User: Here is the target, a MarR family winged helix-turn-helix transcriptional regulator from Streptomycetaceae: MTGEDLLRLLVRTQIHLWEAADSALRDTHDLPLARYLPMRVIEQVPDCRIQDIAEQLAITNSGASQAVDKIERSGHAQRRPNPTDRRSSVVELTASGRELLDAAAKTLDQEMRRNLKVLPETARRQMADSLEALLAPLPD

And here is the starting nanobody: EVQLVESGGGLVQAGGSLRLSCVASGIRYLSLYTAWYRQPPGNERDWVATIWGSSTRYADSVKGRFTVSRDNAKNTLYLQMNSLEPEDTATYYCWDQFRRIWGQGTLVTVSS

In silico complex, binder last:
């Protein structure tokens, strides 16, 4: 198997699992995965800004801003002035946004467990180890 | 200027404990994906532990003895090291995966 073949397998696998997760979240919560992921970043990053979402998800600032706009319009997040830097905004989840995030996380976990059942537990552990190794710094 | 600064290293007897800290400067927060690595004298860097959000993973050689944790309010990554062995002697580095930056390292020496 060539390096190109491996890359193509990884890409196709990511697309497949993304679509499964996205469908499950849309069906149960009317929530695209593309909105769930920024909501998780907002929950986890203190005084979260648009740039933080873009960095954590490896997307553009414009894409992160558009996602936050949609989350805000649905009442699940709000922007407010940054108390430590008035030129930027802080994004925070509303109470309903936090409730949605928690419910959606359970749906996502259930759907991912269902899709990963084809792999025995040892294979899932080995896959996690391999993916982490690929994310590690390259040797000098 | 972005820097990760480790602290808490030192000389400790076998069976002892140390707690390492990693604090970022020049950035407001450590990435959600951060890790500890160590480099024993004369060897390559080895992975020790990873924290990603609420999930943690450990190298087999440290599992049950080391605990990685994160204080989001203080923007600090910790490594609690218990039951230290001479084989744990190394320079310990924190790693911010998404920004791809290393800390300066802190030396841990475990005497027998």
């Amino acid at each position: 198997m060539t390096g190109e073949d491996l890359l193509r397998l990884l890409v196709r696998t990511q697309i497949h699992l993304w679509e499964a997760a996205d469908s499950a979240l849309r069906d149960t919560h009317d929530l695209p995965l593309a909105r769930y992921l920024p909501m998780r970043v907002i929950e986890q990053v203190p005084d979260c800004r648009i740039q933080d979402i873009a960095e954590q998800l490896a997307i553009t600032n414009s894409g992160a801003s558009q996602a936050v706009d949609k989350i805000e319009r649905s009442g699940h997040a709000q922007r407010r002035p940054n108390p430590t830097d008035r030129r930027s905004s802080v994004v925070e989840l509303t109470a309903s946004g936090r409730e949605l995030l928690d419910a959606a996380a359970k749906t996502l976990d259930q759907e991912m467990r269902r899709n990963l059942k084809v792999l025995p537990e040892t294979a899932r552990r080995q896959m996690a180890d391999s993916l982490e190794a690929l994310l590690a710094p390259l040797p000098d | 200027e972005v820097q990760l600064v480790e602290s808490g290293g030192g000389l400790v007897q076998a069976g002892g404990s140390l707690r390492l800290s990693c604090v970022a400067s020049g950035i407001r927060y450590l990435s959600l994906y951060t890790a500890w690595y160590r480099q024993p004298p004369g060897n390559e860097r080895d992975w020790v532990a990873t924290i990603w959000g609420s999930s943690t993973r450990y190298a087999d050689s440290v599992k049950g003895r080391f605990t990685v944790s994160r204080d989001n309010a203080k923007n600090t990554l910790y490594l609690q090291m218990n039951s230290l062995e001479p084989e744990d002697t190394a320079t310990y580095y924190c790693w911010d995966q998404f920004r791809r930056i290393w800390g300066q390292g802190t030396l841990v020496t475990v005497s027998s």

Where does it sit?

Expert: CDR1 lies against target residues Q44 to Q56, CDR2 faces the acidic D129 and E132, and CDR3 reaches E55 and, with nearby framework residues, the L135 to P137 stretch. Numbering is sequential along each chain, not by an antibody scheme. All structures and binding effects here are computed, not measured.

User: The first mutant combines Y29M in CDR1, G53I in CDR2 and Q97L in CDR3. Y29 rests against target V45, D52 and Q56 and hydrogen-bonds to Q56, G53 grazes Q44, and Q97 lies against L135, bonding to its backbone. What do they do to the predicted strength of the complex?

Expert: They strengthen it, so this mutant becomes the reference, the design to beat. M29 keeps only V45, I53 brushes R40 and Q44, and L97 just reaches L135. Binder L30 and R100 gain hydrogen bonds to target Q56 and the L135 backbone respectively, perhaps replacing those lost. No single substitution can take the credit.

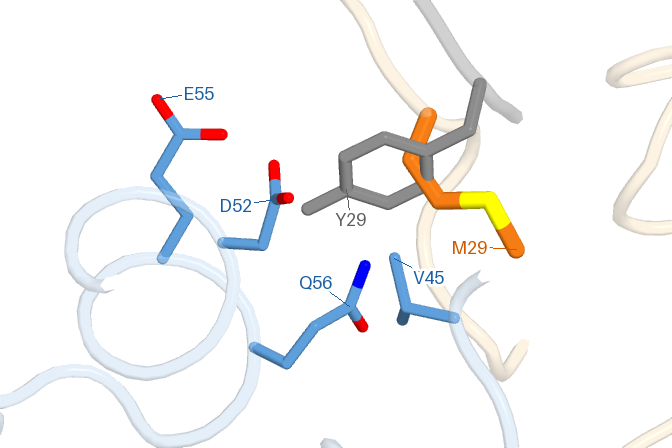
Y29M near target V45, D52, E55 and Q56, with the old side chain gray, the new one orange and target residues blue. Throughout, dashed lines are the polar contacts of just the one model drawn; the text counts only contacts that most of the models share.

User: The backbone of L30, in CDR1, hydrogen-bonds to target Q56. Would ordering L30Q give me a better binder?

Expert: No, a worse one is predicted. Q30 bonds to the target's P46 backbone instead, while binder M29 loses V45 and L32 loses Q44 and its bond to Q56. The glutamine seems to draw the loop into another arrangement, which new contacts from binder S31 do not make up for.

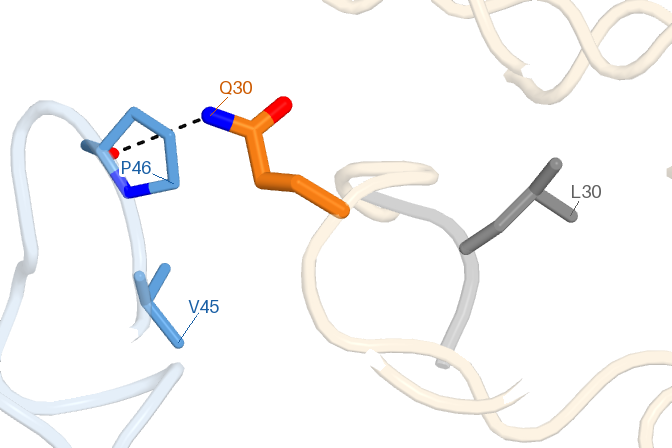
L30Q near target V45 and P46, with the old binder overlaid on the new pose.

User: Tell me whether L30M, at that same Q56-bonded position, leaves predicted binding better or worse than the reference.

Expert: Worse. M30 settles against target P46 and the backbone bond to Q56 disappears. Both replacements give up that bond in this reference, which may be what costs them.

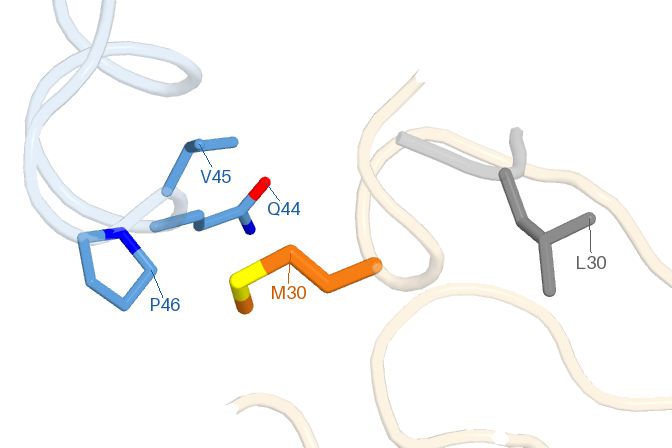
L30M near target Q44, V45 and P46, with the old binder overlaid on the new pose.

User: L32 in CDR1 nestles against target Q44 and Q56, and its backbone bonds to Q56. Where does L32M land relative to the reference?

Expert: Below it in predicted binding. M32 only skims Q56, binder M29 loses V45, and framework N72 lets go of Q44 and P46, though other CDR1 residues find new partners. Leucine's particular shape probably helps seat the whole loop.

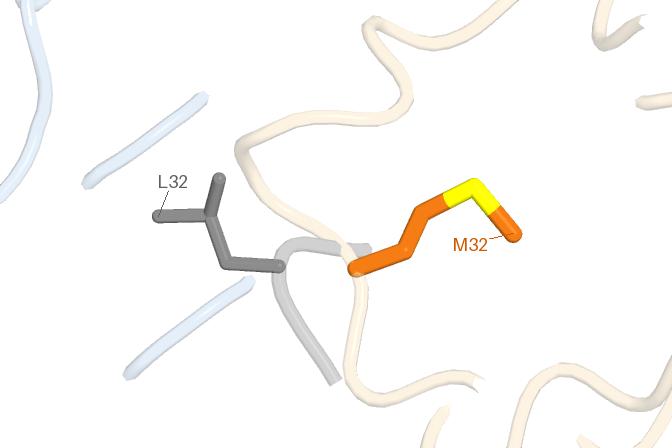
L32M, with the old binder overlaid on the new pose and no target residue near enough to draw.

User: R57 in CDR2 forms salt bridges with target D129 and E132. Does R57L outperform the reference?

Expert: No, it is predicted to underperform. L57 finds no lasting contact with the target. A shorter, uncharged side chain cannot pair with those carboxylates, which is the likely cost.

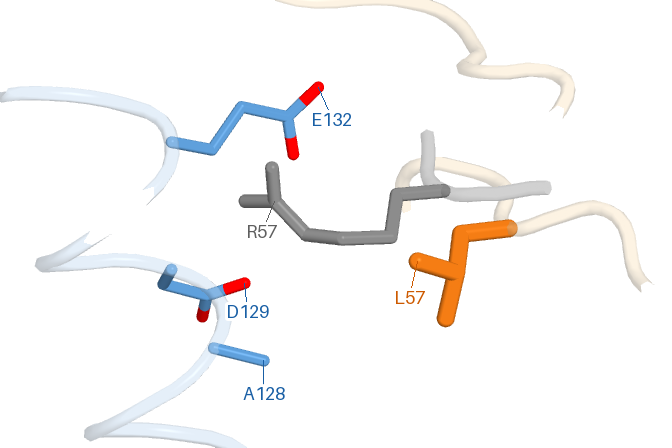
R57L near target A128, D129 and E132.

User: Say we engineered W52H, I53E and R57N into CDR2. W52 lightly touches target E132, I53 brushes R40 and Q44, and R57 has its salt bridges. Gain, loss or no real change?

Expert: A predicted loss. H52 makes no stable contact, E53 hydrogen-bonds to Q44, and N57 hydrogen-bonds to D129. Losing the salt bridges is a plausible cause, as with R57L, but the three effects cannot be separated.

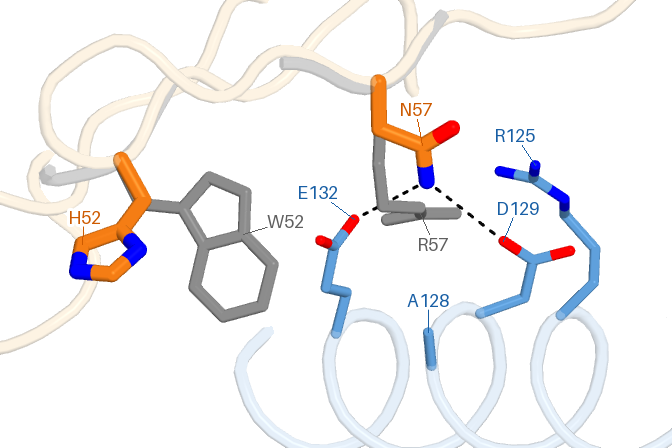
R57N and W52H near target R125, A128, D129 and E132.

User: Y58 in CDR2 has no persistent contact with the target. What does Y58G do to the strength of the complex?

Expert: It strengthens it in the prediction, and the reference now carries G58. The glycine makes no lasting contact either, so contacts do not explain the gain. Extra backbone freedom beside R57 is one guess.

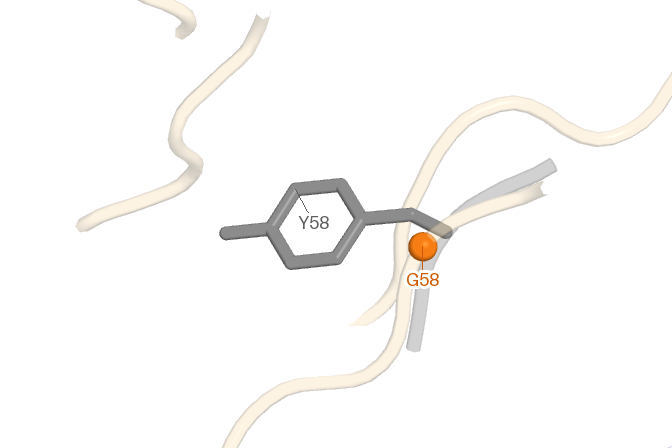
Y58G, with no target residue near enough to draw.

User: Back to L32, which lies against target Q44 and Q56. Would ordering L32I give me a better binder than I have now?

Expert: No, a far worse one is expected. I32 keeps Q56, backbone bond included, but loses Q44, and binder R57 loses its salt bridge to E132. Isoleucine branches closer to the backbone and may not fit the same space. Methionine also loses Q44, suggesting that hydrophobicity alone is not enough here.

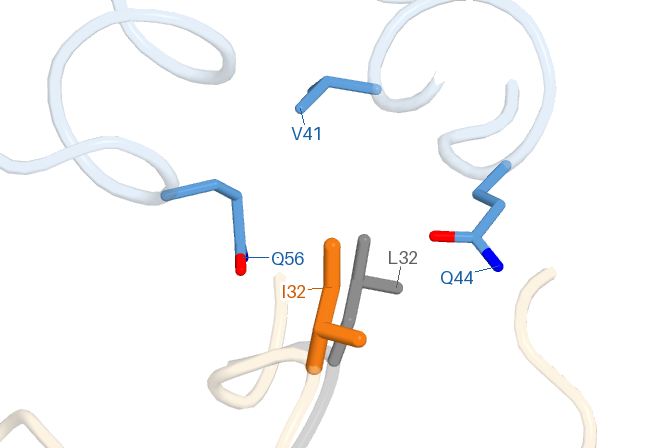
L32I near target V41, Q44 and Q56.

User: In the current reference, W52 leans on target A128 and E132 and hydrogen-bonds to E132. Tell me whether W52F leaves binding better or worse.

Expert: Better, by the prediction, so F52 joins the reference. It has no hydrogen bond and only grazes E132, so the contacts do not account for the improvement. A smaller, nonpolar ring may simply fit more easily.

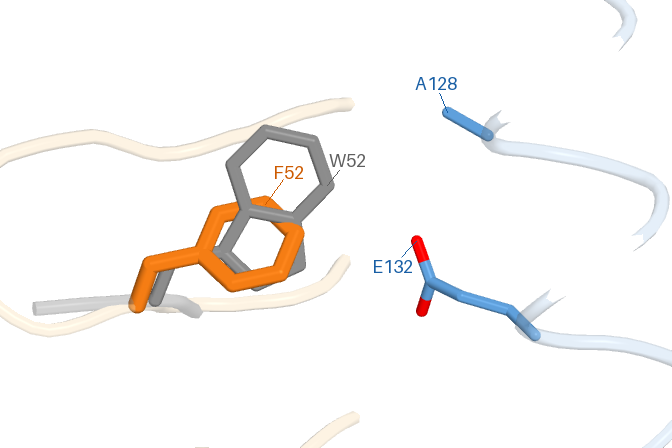
W52F near target A128 and E132.

User: S31 in CDR1 makes only glancing contact with target Q56. Where does S31H land relative to the reference?

Expert: Far below it in predicted binding. H31 presses against Q56 and bonds to its backbone, and binder R57 gains packing with E132 while L97 loses it. Those changes hardly explain so large a drop, though the ring could be crowding a spot that suits a small residue.

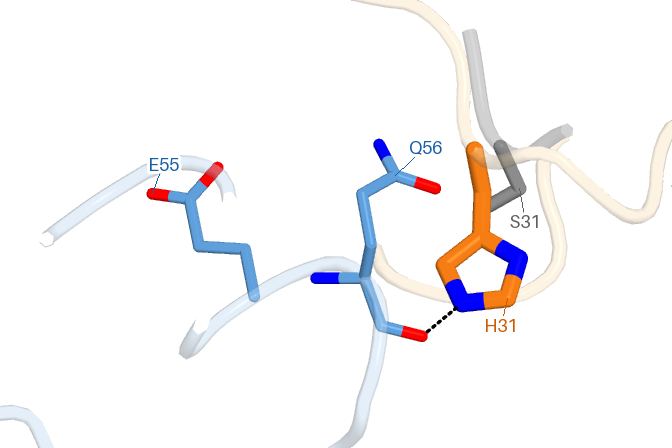
S31H near target E55 and Q56.

User: L30 still bonds to target Q56 through its backbone. With G58 and F52 now in place, does L30M outperform the reference?

Expert: Yes, it is predicted to, and M30 is carried forward. This time the backbone bond to Q56 survives, and binder S54 gains a hydrogen bond to target R40. The same substitution hurt earlier, so its value appears to depend on the surrounding design, perhaps on whether CDR1 keeps hold of Q56.

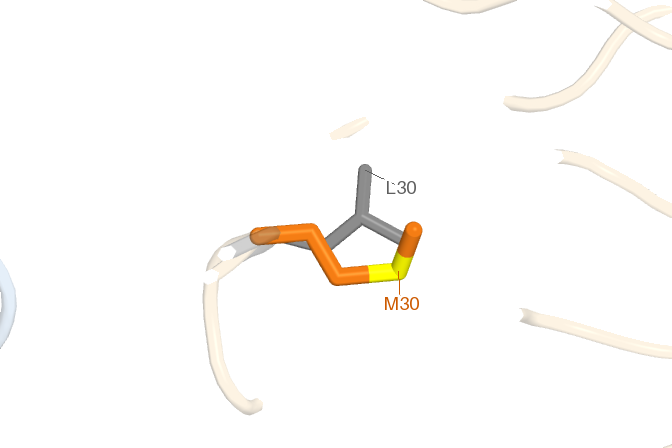
L30M, with no target residue near enough to draw.

User: R100 in CDR3 hydrogen-bonds to the backbone of target L135 and rests against P137. Say we engineered in R100K. Gain, loss or no real change?

Expert: A loss is predicted. K100 merely brushes L135, and although binder W95 picks up P137, the bond from S54 to R40 goes. Lysine keeps the charge, so arginine's reach and its flat, hydrogen-bonding guanidinium group probably matter.

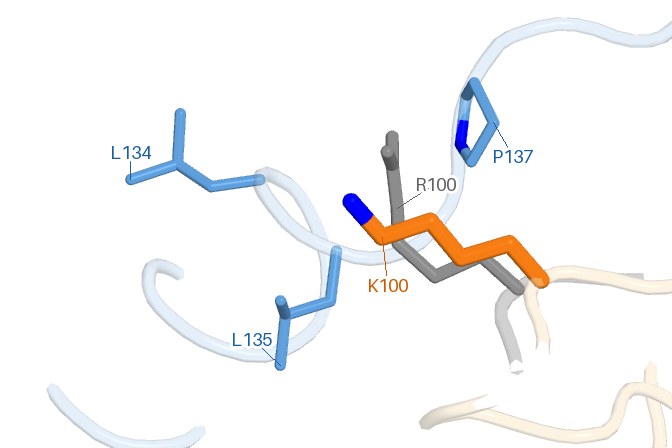
R100K near target L134, L135 and P137.

User: What does R100Y, replacing that same link to L135 and P137, do to the strength of the complex?

Expert: It is predicted to weaken it greatly. The mutant has no reliably modelled position on the target, so its contacts cannot be read. A rigid aromatic ring presumably cannot stand in for arginine here.

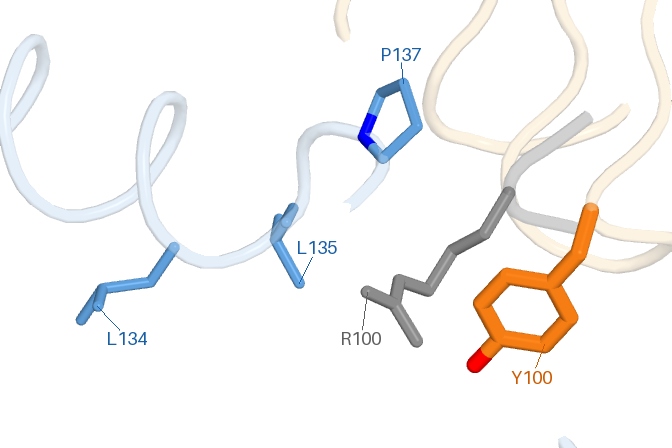
R100Y near target L134, L135 and P137.

User: M29 lies against target V45, I53 against Q44, and R99 in CDR3 forms a salt bridge with E55. Would ordering M29S, I53V and R99K together give me a better binder?

Expert: No, the prediction is a much worse one. V53 keeps Q44 and K99 keeps E55, but S29 leaves V45 and only skims D52. Binder R28 also loses its bond to the P46 backbone, R100 loses P137, and W102 loses A136. Uncovering the hydrophobic V45 may contribute, but no substitution can be blamed individually.

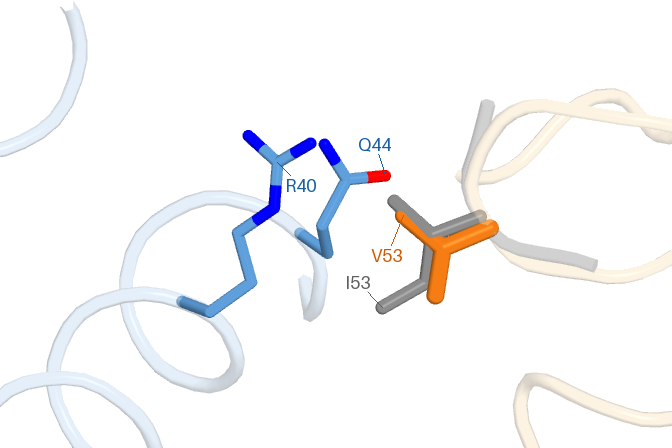
I53V near target R40 and Q44.

User: Tell me whether I53L alone, replacing the isoleucine that sits against target Q44, leaves binding better or worse than the reference.

Expert: Worse, as modelled. L53 lies against R40 instead of Q44, binder S54 loses its bond to R40, and W102 loses A136. Moving the branch point seems to aim the side chain at R40, disturbing its pairing with S54.

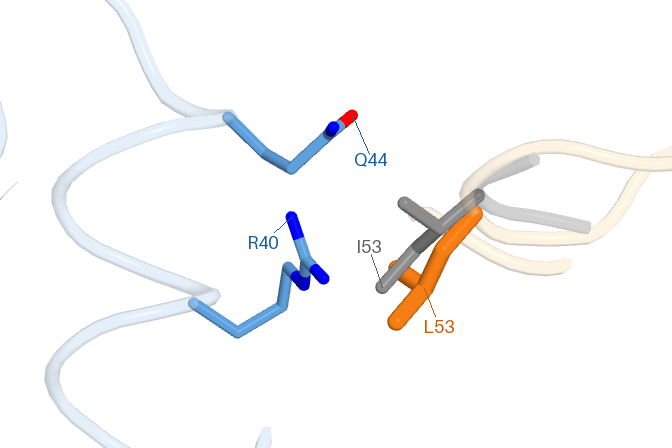
I53L near target R40 and Q44.

User: Which design comes out best overall?

Expert: The one carrying Y29M, L30M, W52F, G53I, Y58G and Q97L. It is predicted to bind far better than the start, with a confidently modelled interface.

Its sequence is: EVQLVESGGGLVQAGGSLRLSCVASGIRMMSLYTAWYRQPPGNERDWVATIFISSTRGADSVKGRFTVSRDNAKNTLYLQMNSLEPEDTATYYCWDLFRRIWGQGTLVTVSS

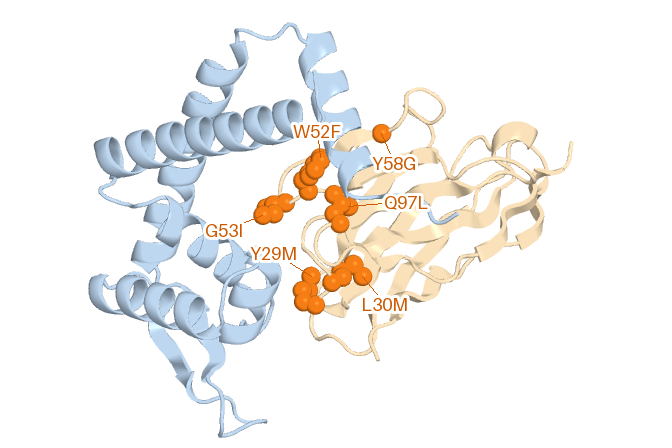
The whole final complex, with the target pale blue, the binder pale orange and side chains that differ from the start as orange spheres.

User: So what does this target want from a binder?

Expert: The predictions favor arginines at its acidic patches: binder R57 against D129 and E132, R28 against D52, and R99 against E55, though of these only R57 is tested alone. They also favor arginine at binder position 100, bonding to the L135 backbone and covering P137, while binder W95 and W102 provide aromatic surface against A136 and L138.

Around target Q44, V45 and Q56, they favor nonpolar side chains of specific shape: leucine at binder position 32 and isoleucine at 53, with M29 on V45 and the backbones of 30 and 32 bonded to Q56. Methionine at 30 helps only in the later design, where that bond holds. Binder T50, S54 and N72 add hydrogen bonds to E132, R40 and Q44 respectively. Phenylalanine at 52 and glycine at 58 are preferred for reasons the contacts leave open.

They argue against removing the charge at 57, putting a bulky histidine at 31, and assuming that conservative swaps at 32, 53 or 100 are harmless. An added hydrogen bond does not by itself mean better predicted binding.